The starting design was a nanobody (VHH) of 121 residues, set against a bacterial acyltransferase, of which the sequence here may be a single domain. The structures and effects described come from computational prediction, not measurement, and real binding may differ.

Target sequence: MQTPQSEILPYQISFPGLPLAVYRELAAHLRQVEGVEPYLIPQQSREFDYNQSQIEGLWIQFGENADSTCRQRVDQILAYYRNRYCSG

Starting nanobody, numbered sequentially rather than by an antibody scheme: QVQLVESGGGLVQPGGSLRLSCAASGITSRIIIGGWYRQAPGKQRELVARSPLGQPPTYADSVKGRFTISRDNDKSTVYLQMNSLKPEDTAVYYCNIMTPNRRPGELDPSWGQGTQVTVSS

Folding the sequences together gives this model.
Amino acid sequence: MQTPQSEILPYQISFPGLPLAVYRELAAHLRQVEGVEPYLIPQQSREFDYNQSQIEGLWIQFGENADSTCRQRVDQILAYYRNRYCSG
Amino acid sequence: QVQLVESGGGLVQPGGSLRLSCAASGITSRIIIGGWYRQAPGKQRELVARSPLGQPPTYADSVKGRFTISRDNDKSTVYLQMNSLKPEDTAVYYCNIMTPNRRPGELDPSWGQGTQVTVSS
């Protein structure tokens, strides 16, 4: 069975504790993949003296021109950042 | 600057319905995440419904089956259809939208001023 081109669903992923500057770098790398639209999601809770990360996570949207390899390329980039900054 | 105009609140009897609207202006791209929050007196603000672009909406357990979030991306408007209203739904309802308005690829949250919903006989 063949689906129409690009049923790549958007999704959210987060890296707890990752600094804003690194999130921006990650988003820039993801944006270089044709058909991929990453969005940094700001932290929604606002408490006095809050020490949480400024970023809740990334929303990864795929455009209509995304091809079948876009998800694999995104996964490769995410794995690089997870291994480099989120060892465990 | 992003401006949100909320409307549709008011006083309604238990079992009634209201439709909230939140029209956004001053945005330069589509709404990536739209949502409704509420705050009852003496309570913390809580998520009611969230509508991410391209994904099914999510709802607080207390409103599932009664409330429906929807959006009109061409009009930059988010809606909340509230059916079978109960006294415990009484709260100020706040629209929240997230757009990459200031920077590409970074969502900037915008909040409405709130609209009162009161469910009482």

The nanobody sat across several target strands and their neighbouring loops. Its CDR3 ran alongside the target's Y39–P42 stretch, where binder G105 and L107 made backbone-to-backbone hydrogen bonds with target L40. Binder P100 lay against target Y39, P109 against target P42 and M98 against target Q44. Binder E106 formed a salt bridge with target R24, which also had the like-charged binder R103 nearby.

From CDR1, I32 touched target Y39 and W59, I33 touched target I41, and R30 paired with target E37. From CDR2, R50 paired with target E56, P52 and Q55 rested on target W59, and Q55 also hydrogen-bonded to the backbone of target P10. This nanobody was the first working design.

## Design 1: L107Y

With L107Y in CDR3, predicted affinity fell sharply. The leucine had nestled against target Y39, L40 and I41 while its backbone paired with L40. The tyrosine variant could not be placed reliably on the target, so its contacts are unknown. A rigid ring with a polar tip may have fitted poorly where the two backbones came close. The edit was dropped.

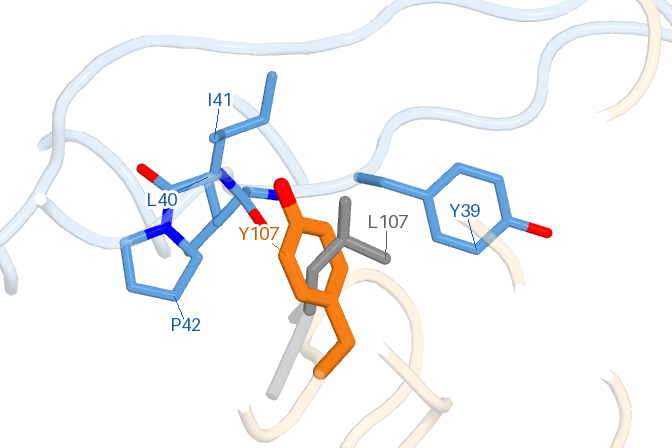
L107Y beside target Y39, L40, I41 and P42, with the old side chain in gray, the new one in orange and target residues in blue. In every panel, a dashed line is a polar contact in that particular model; the description keeps to bonds found in a majority of the models.

## Design 2: R50S

R50S, in CDR2, left predicted affinity about the same. The arginine's salt bridge with target E56 disappeared, and the short serine found no lasting partner. Binder I32 also lost touch with target Y39, and E106 no longer lay against target R24. The E56 bridge therefore seemed to contribute little, as often happens when water competes for both charges. R50 stayed.

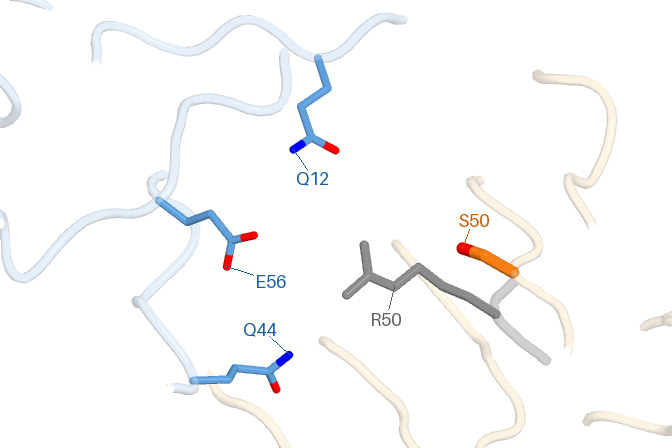
R50S with target Q12, Q44 and E56.

## Design 3: I32L/P109V

Combining I32L in CDR1 with P109V in CDR3 made no clear difference to predicted binding. Leucine kept the contact with target Y39 but not W59, and valine took over proline's place on target P42. Binder N96 gained a hydrogen bond to target Q44 and P104 reached target R31. Meanwhile E106 drew back from target R24 and L40, and L107 lost its backbone bond to L40. Gains and losses may have cancelled, and neither edit was kept.

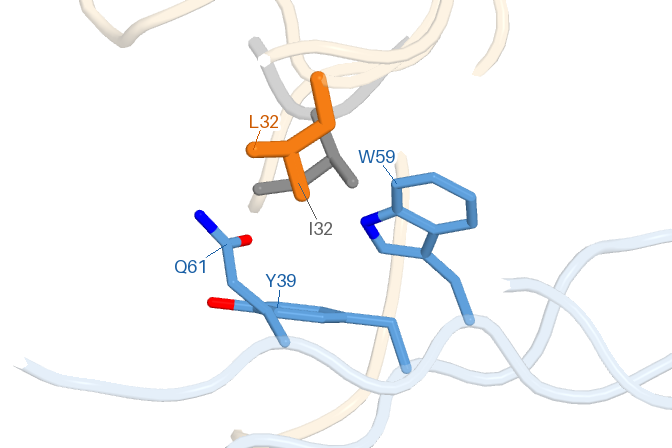
I32L with target Y39, W59 and Q61.

## Design 4: P109G

Predicted affinity held steady with P109G alone. Glycine only grazed target P42, where the proline ring had rested, and the binder's framework residue Y37 came into contact with target Q44. The ring was apparently dispensable in this setting, but removing it offered no advantage, so the proline remained.

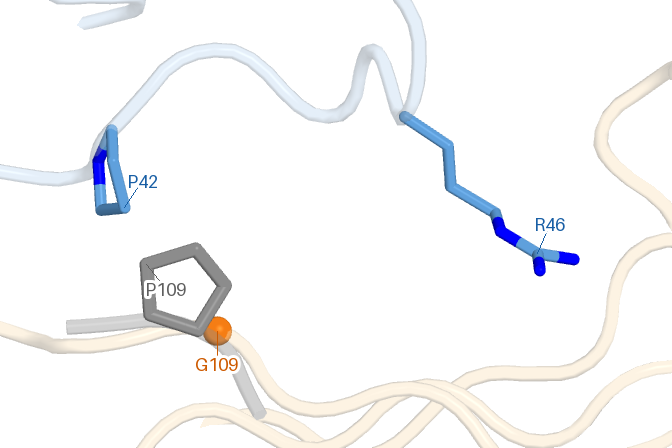
P109G near target P42 and R46.

## Design 5: R50Q/L107W

The R50Q/L107W design was predicted to bind far more weakly. It replaced both the arginine paired with target E56 and the leucine lying on target Y39, L40 and I41, and no dependable binding arrangement emerged. Since R50S had been tolerated and L107Y had not, the bulky tryptophan was the likelier cause, although it was not tested alone. Both edits were discarded.

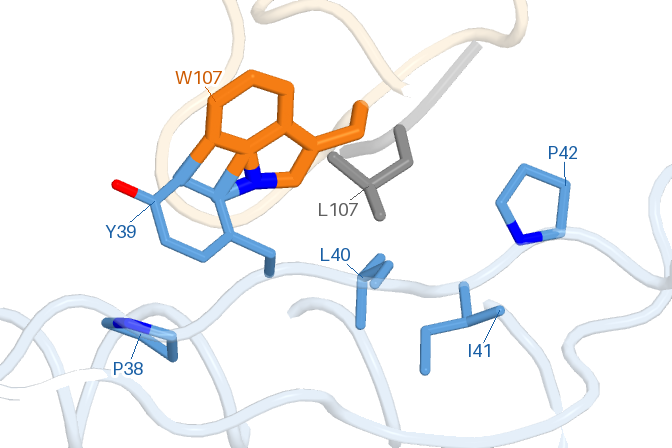
L107W alongside the target stretch from P38 to P42.

## Design 6: P52I

P52I, in CDR2, raised predicted affinity. Proline had rested on target W59, whereas isoleucine only brushed W59 and target Q12. The gains appeared elsewhere: neighbouring L53 settled against W59 and hydrogen-bonded to it through its own backbone, and binder M98 reached target P42. The binder gave up R30's salt bridge with target E37, I32's contact with target Y39 and Q55's close fit against target P10.

Proline restricts the backbone, so replacing it may have let CDR2 bring L53 onto the tryptophan's broad ring. This became the working design.

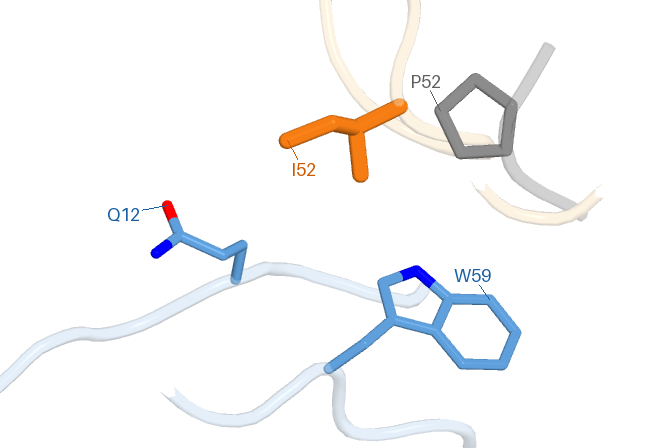
P52I with target Q12 and W59.

## Design 7: L53T

Predicted affinity fell with the CDR2 edit L53T. Threonine preserved the backbone hydrogen bond to target W59 but lost leucine's nonpolar contact with it. In CDR3, P100 left target Y39 and L107 lost its backbone bond to target L40. The smaller, more polar side chain probably covered the tryptophan too poorly, and L53 was retained.

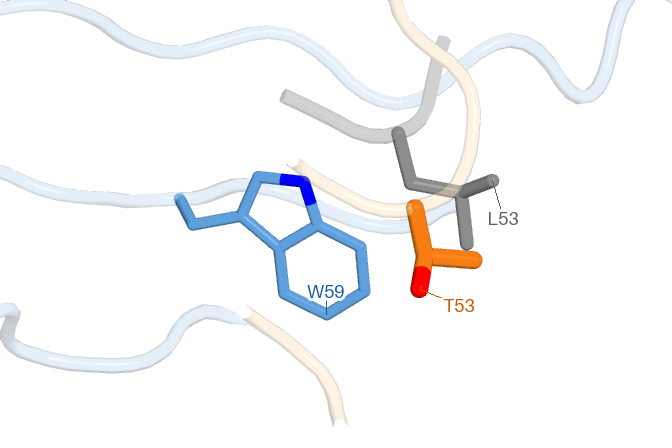
L53T next to target W59.

## Design 8: I52H

The I52H design was predicted to bind more weakly than the working design. Where isoleucine had made only light contact, histidine hydrogen-bonded to target Q12 and leaned on target W59, and binder Q55 also met W59. However, L53's backbone bond to W59 was lost. This suggested that position 52 mattered more for how it positioned its neighbour than for its own contacts. Isoleucine stayed.

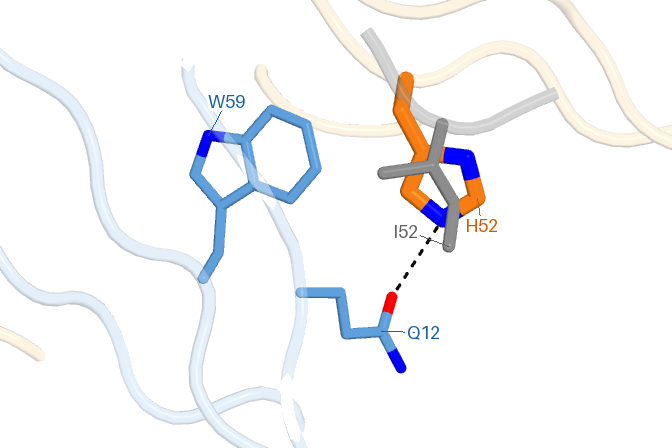
I52H with target Q12 and W59.

## Design 9: L53G/L107S

L53G/L107S brought a large drop in predicted affinity. It removed the CDR2 leucine covering target W59 and the CDR3 leucine lying against target Y39, and the variant had no trustworthy placement. Glycine and serine offer little nonpolar surface, so both patches plausibly lost their cover, though the share due to each edit is unknown. Neither was carried forward.

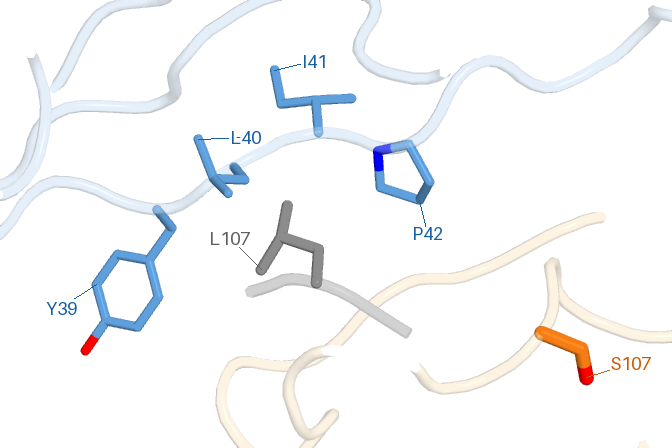
L107S with target Y39, L40, I41 and P42, the variant laid onto the earlier design's pose.

## Design 10: I32P

With I32P in CDR1, predicted binding was essentially unchanged. Proline touched target W59 as isoleucine had. Binder L53 gained contact with target P10 and Q55 bonded to the backbone of target Q12, while E106 lost its salt bridge with target R24 and P109 left target P42. Position 32 seemed to accept nonpolar side chains of different shapes. The working design kept I32.

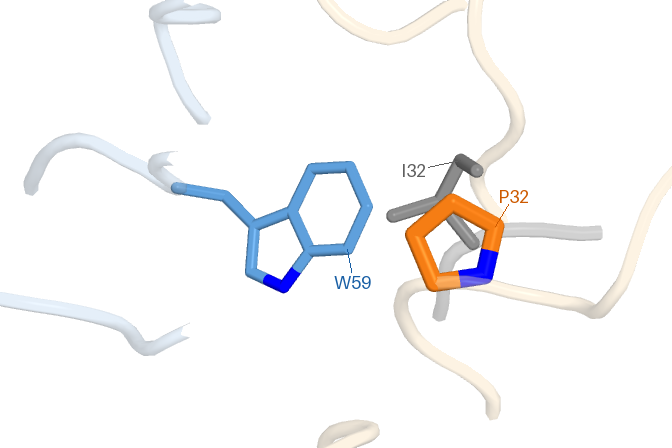
I32P beside target W59.

## Design 11: L107V

L107V lowered predicted affinity steeply. Leucine had been touching target Y39 and pairing with the backbone of target L40, but with valine the complex could not be modelled with confidence. Valine is also nonpolar, yet it is shorter and branches closer to the backbone. Together with the tyrosine, tryptophan and serine variants, this pointed to a need for leucine's particular size and shape. L107 remained.

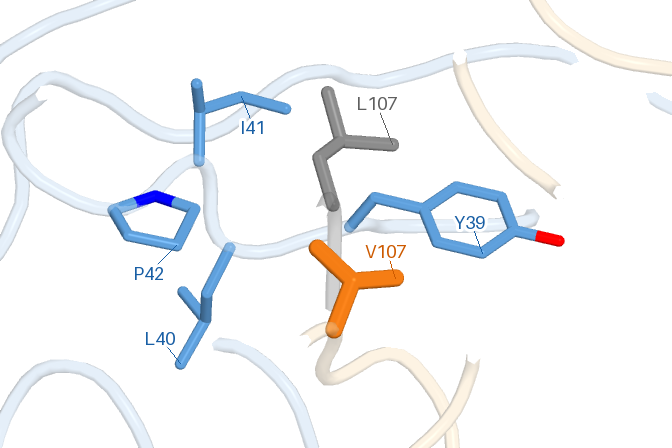
L107V with target Y39, L40, I41 and P42.

## Design 12: N96L

At the base of CDR3, N96L weakened predicted binding. Asparagine had lightly touched target Q44, and leucine made no consistent contact. Elsewhere, binder I32 met target Y39, Q55 met target W59 and R103 came against target R24. That meeting of two positive side chains may have been unfavorable, but the contacts did not clearly explain the result. The edit was set aside.

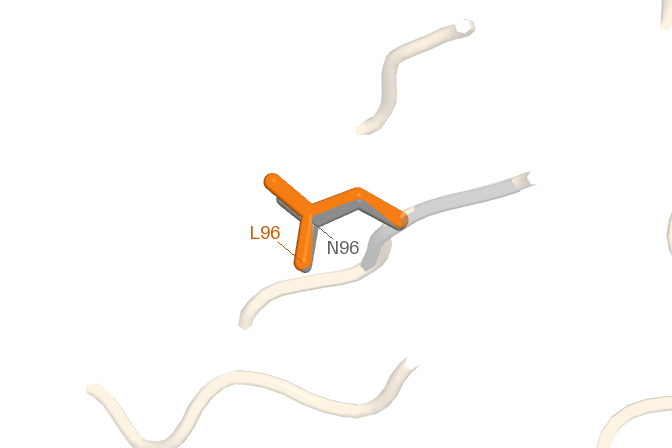
N96L, with the old binder laid onto the new pose and no target residue close enough to be drawn.

## Design 13: E106T/P109M

Predicted affinity fell a long way with the CDR3 pair E106T/P109M. The glutamate had bridged to target R24 and touched target L40, and the proline had rested on target P42. No reliable pose was found for the variant. Both contacts with R24 and P42 had lapsed in the I32P design without a predicted cost, so their loss alone seemed an incomplete explanation. The edits could not be separated, and both were dropped.

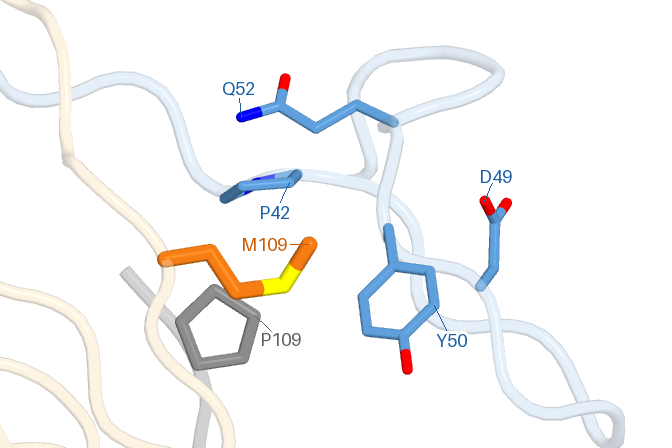
P109M with target P42, D49, Y50 and Q52.

## Design 14: P109Y

The P109Y design was predicted to bind more weakly. Tyrosine kept proline's contact with target P42 and extended to target Q44. However, binder R45 moved close to the like-charged target R46, and R103 came against target R24. In CDR2, I52 settled on target W59 while L53 lost both its side-chain contact and its hydrogen bond there. The large ring may have shifted the whole nanobody, costing more than it gained locally. P109 stayed.

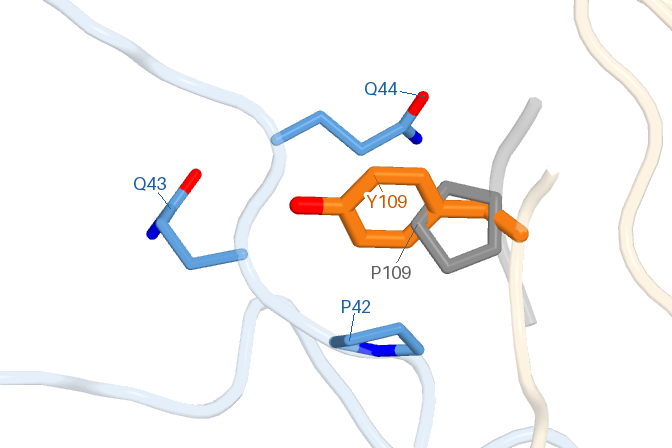
P109Y with target P42, Q43 and Q44.

## Design 15: Q55A/E106I

Predicted affinity rose with Q55A/E106I. In CDR2, the glutamine had only skimmed target P10, Y11 and Q12, and alanine made no lasting contact. In CDR3, isoleucine gave up glutamate's salt bridge with target R24, kept the contact with target L40 and added target P42.

A nonpolar side chain suits a leucine and proline surface, which offers a plausible explanation. Trimming a loosely engaged glutamine could also have helped, and neither edit was tested alone. Both joined P52I in the working design.

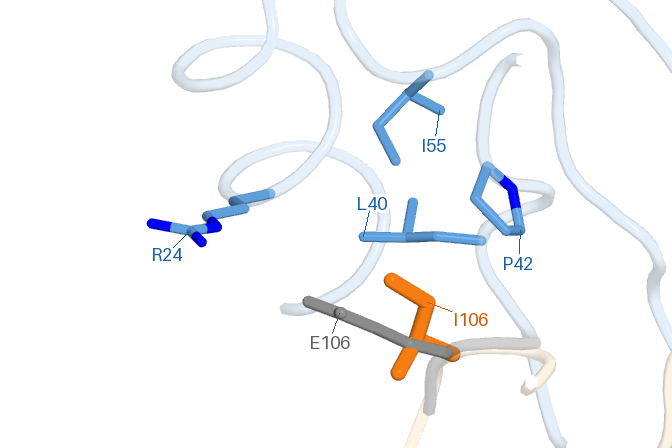
E106I with target R24, L40, P42 and I55.

## Design 16: L53I

The conservative edit L53I reduced predicted affinity. Like leucine, isoleucine lay against target W59 and kept the backbone hydrogen bond to it. The new feature was binder R45 pressing against target R46, bringing like charges together. That repulsion, or a poorer fit of a side chain branched near the backbone, as threonine also is, might account for the loss. L53 was retained.

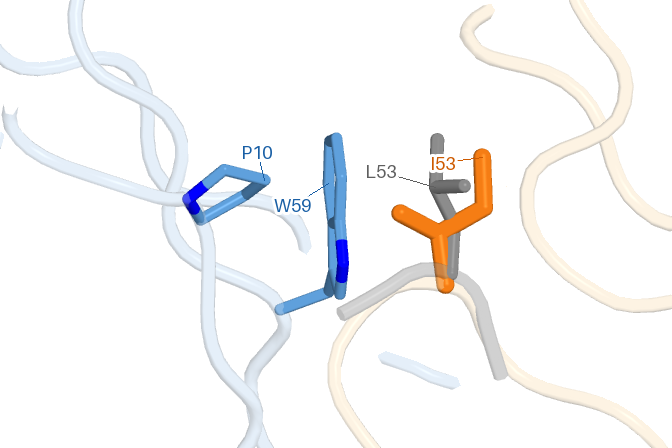
L53I with target P10 and W59.

## Design 17: L53I/G105L

L53I/G105L was also predicted to bind more weakly than the working design. Isoleucine again preserved the contacts with target W59. In CDR3, the new leucine kept glycine's backbone bond to target L40 and reached target A27 and R31. Because L53I had been unfavorable alone, the effect of G105L remained uncertain, but its added contacts did not rescue the pair. Neither edit was kept.

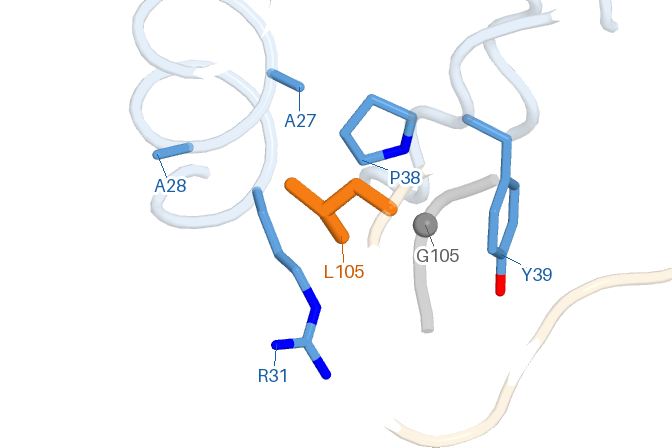
G105L with target A27, A28, R31, P38 and Y39.

## Design 18: P104A

With P104A in CDR3, the nanobody was predicted to bind more tightly. Neither proline nor alanine made a sustained contact with the target, but nearby binder R102 gained a salt bridge with target E37. Removing the proline's constraint may have let the loop turn that arginine toward the glutamate. The edit was carried forward.

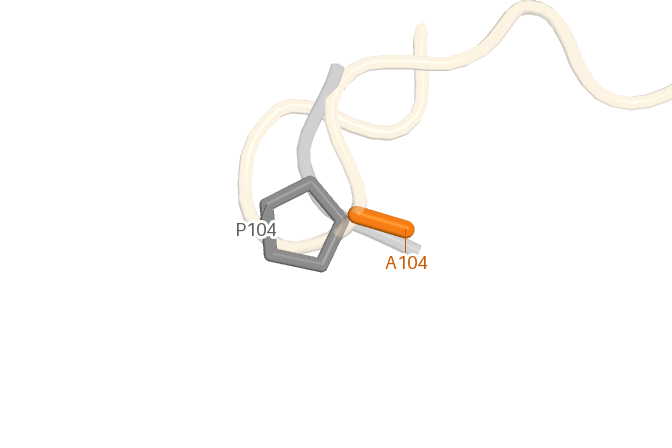
P104A, with no target residue close enough to be drawn.

## The final design

The best design overall was P52I/Q55A/P104A/E106I, which was predicted to bind far more tightly than the starting nanobody and had a confidently modelled interface.

Final sequence: QVQLVESGGGLVQPGGSLRLSCAASGITSRIIIGGWYRQAPGKQRELVARSILGAPPTYADSVKGRFTISRDNDKSTVYLQMNSLKPEDTAVYYCNIMTPNRRAGILDPSWGQGTQVTVSS

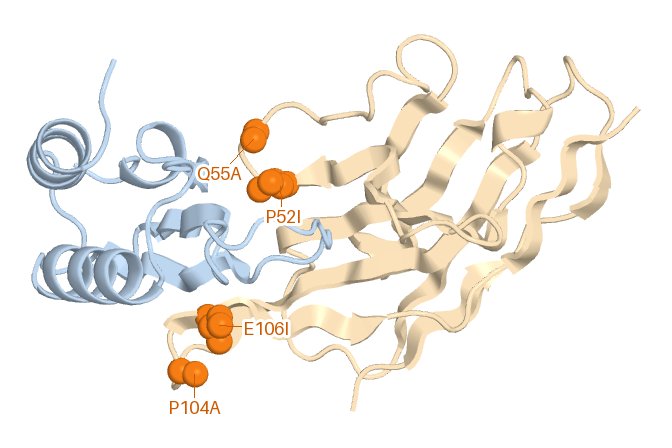
The whole final complex, with the target in pale blue, the binder in pale orange and the side chains that differ from the start as orange spheres.

## What the target wants from a binder

The predictions favored a CDR3 paired with the backbone of target L40 through binder G105 and L107, surrounded by nonpolar side chains. Leucine at 107, against target Y39, appeared the strictest requirement, since every design replacing it lost much of its predicted affinity. Binder I106 covered target L40 and P42, P100 met target Y39, and I33 and M98 met target I41. The binder's framework extended the interface, with Y37 and W111 at target Q44 and the binder's own Q44 at target F48.

At target W59, the predictions favored leucine at binder position 53, supplying both nonpolar contact and a backbone hydrogen bond, with isoleucine beside it at 52. Replacing the prolines at 52 and 104 appeared to help through nearby residues, in the latter case by pairing binder R102 with target E37. The salt bridges to target E56 and R24 seemed dispensable, and binder position 32 tolerated other nonpolar residues.

The predictions argued against larger or smaller residues at binder position 107, threonine or isoleucine at 53, histidine at 52, leucine at 96 and tyrosine at 109. They also tended to disfavor poses that pushed binder arginines against target R24 or R46, or that gained local contacts at the expense of L53's hold on target W59.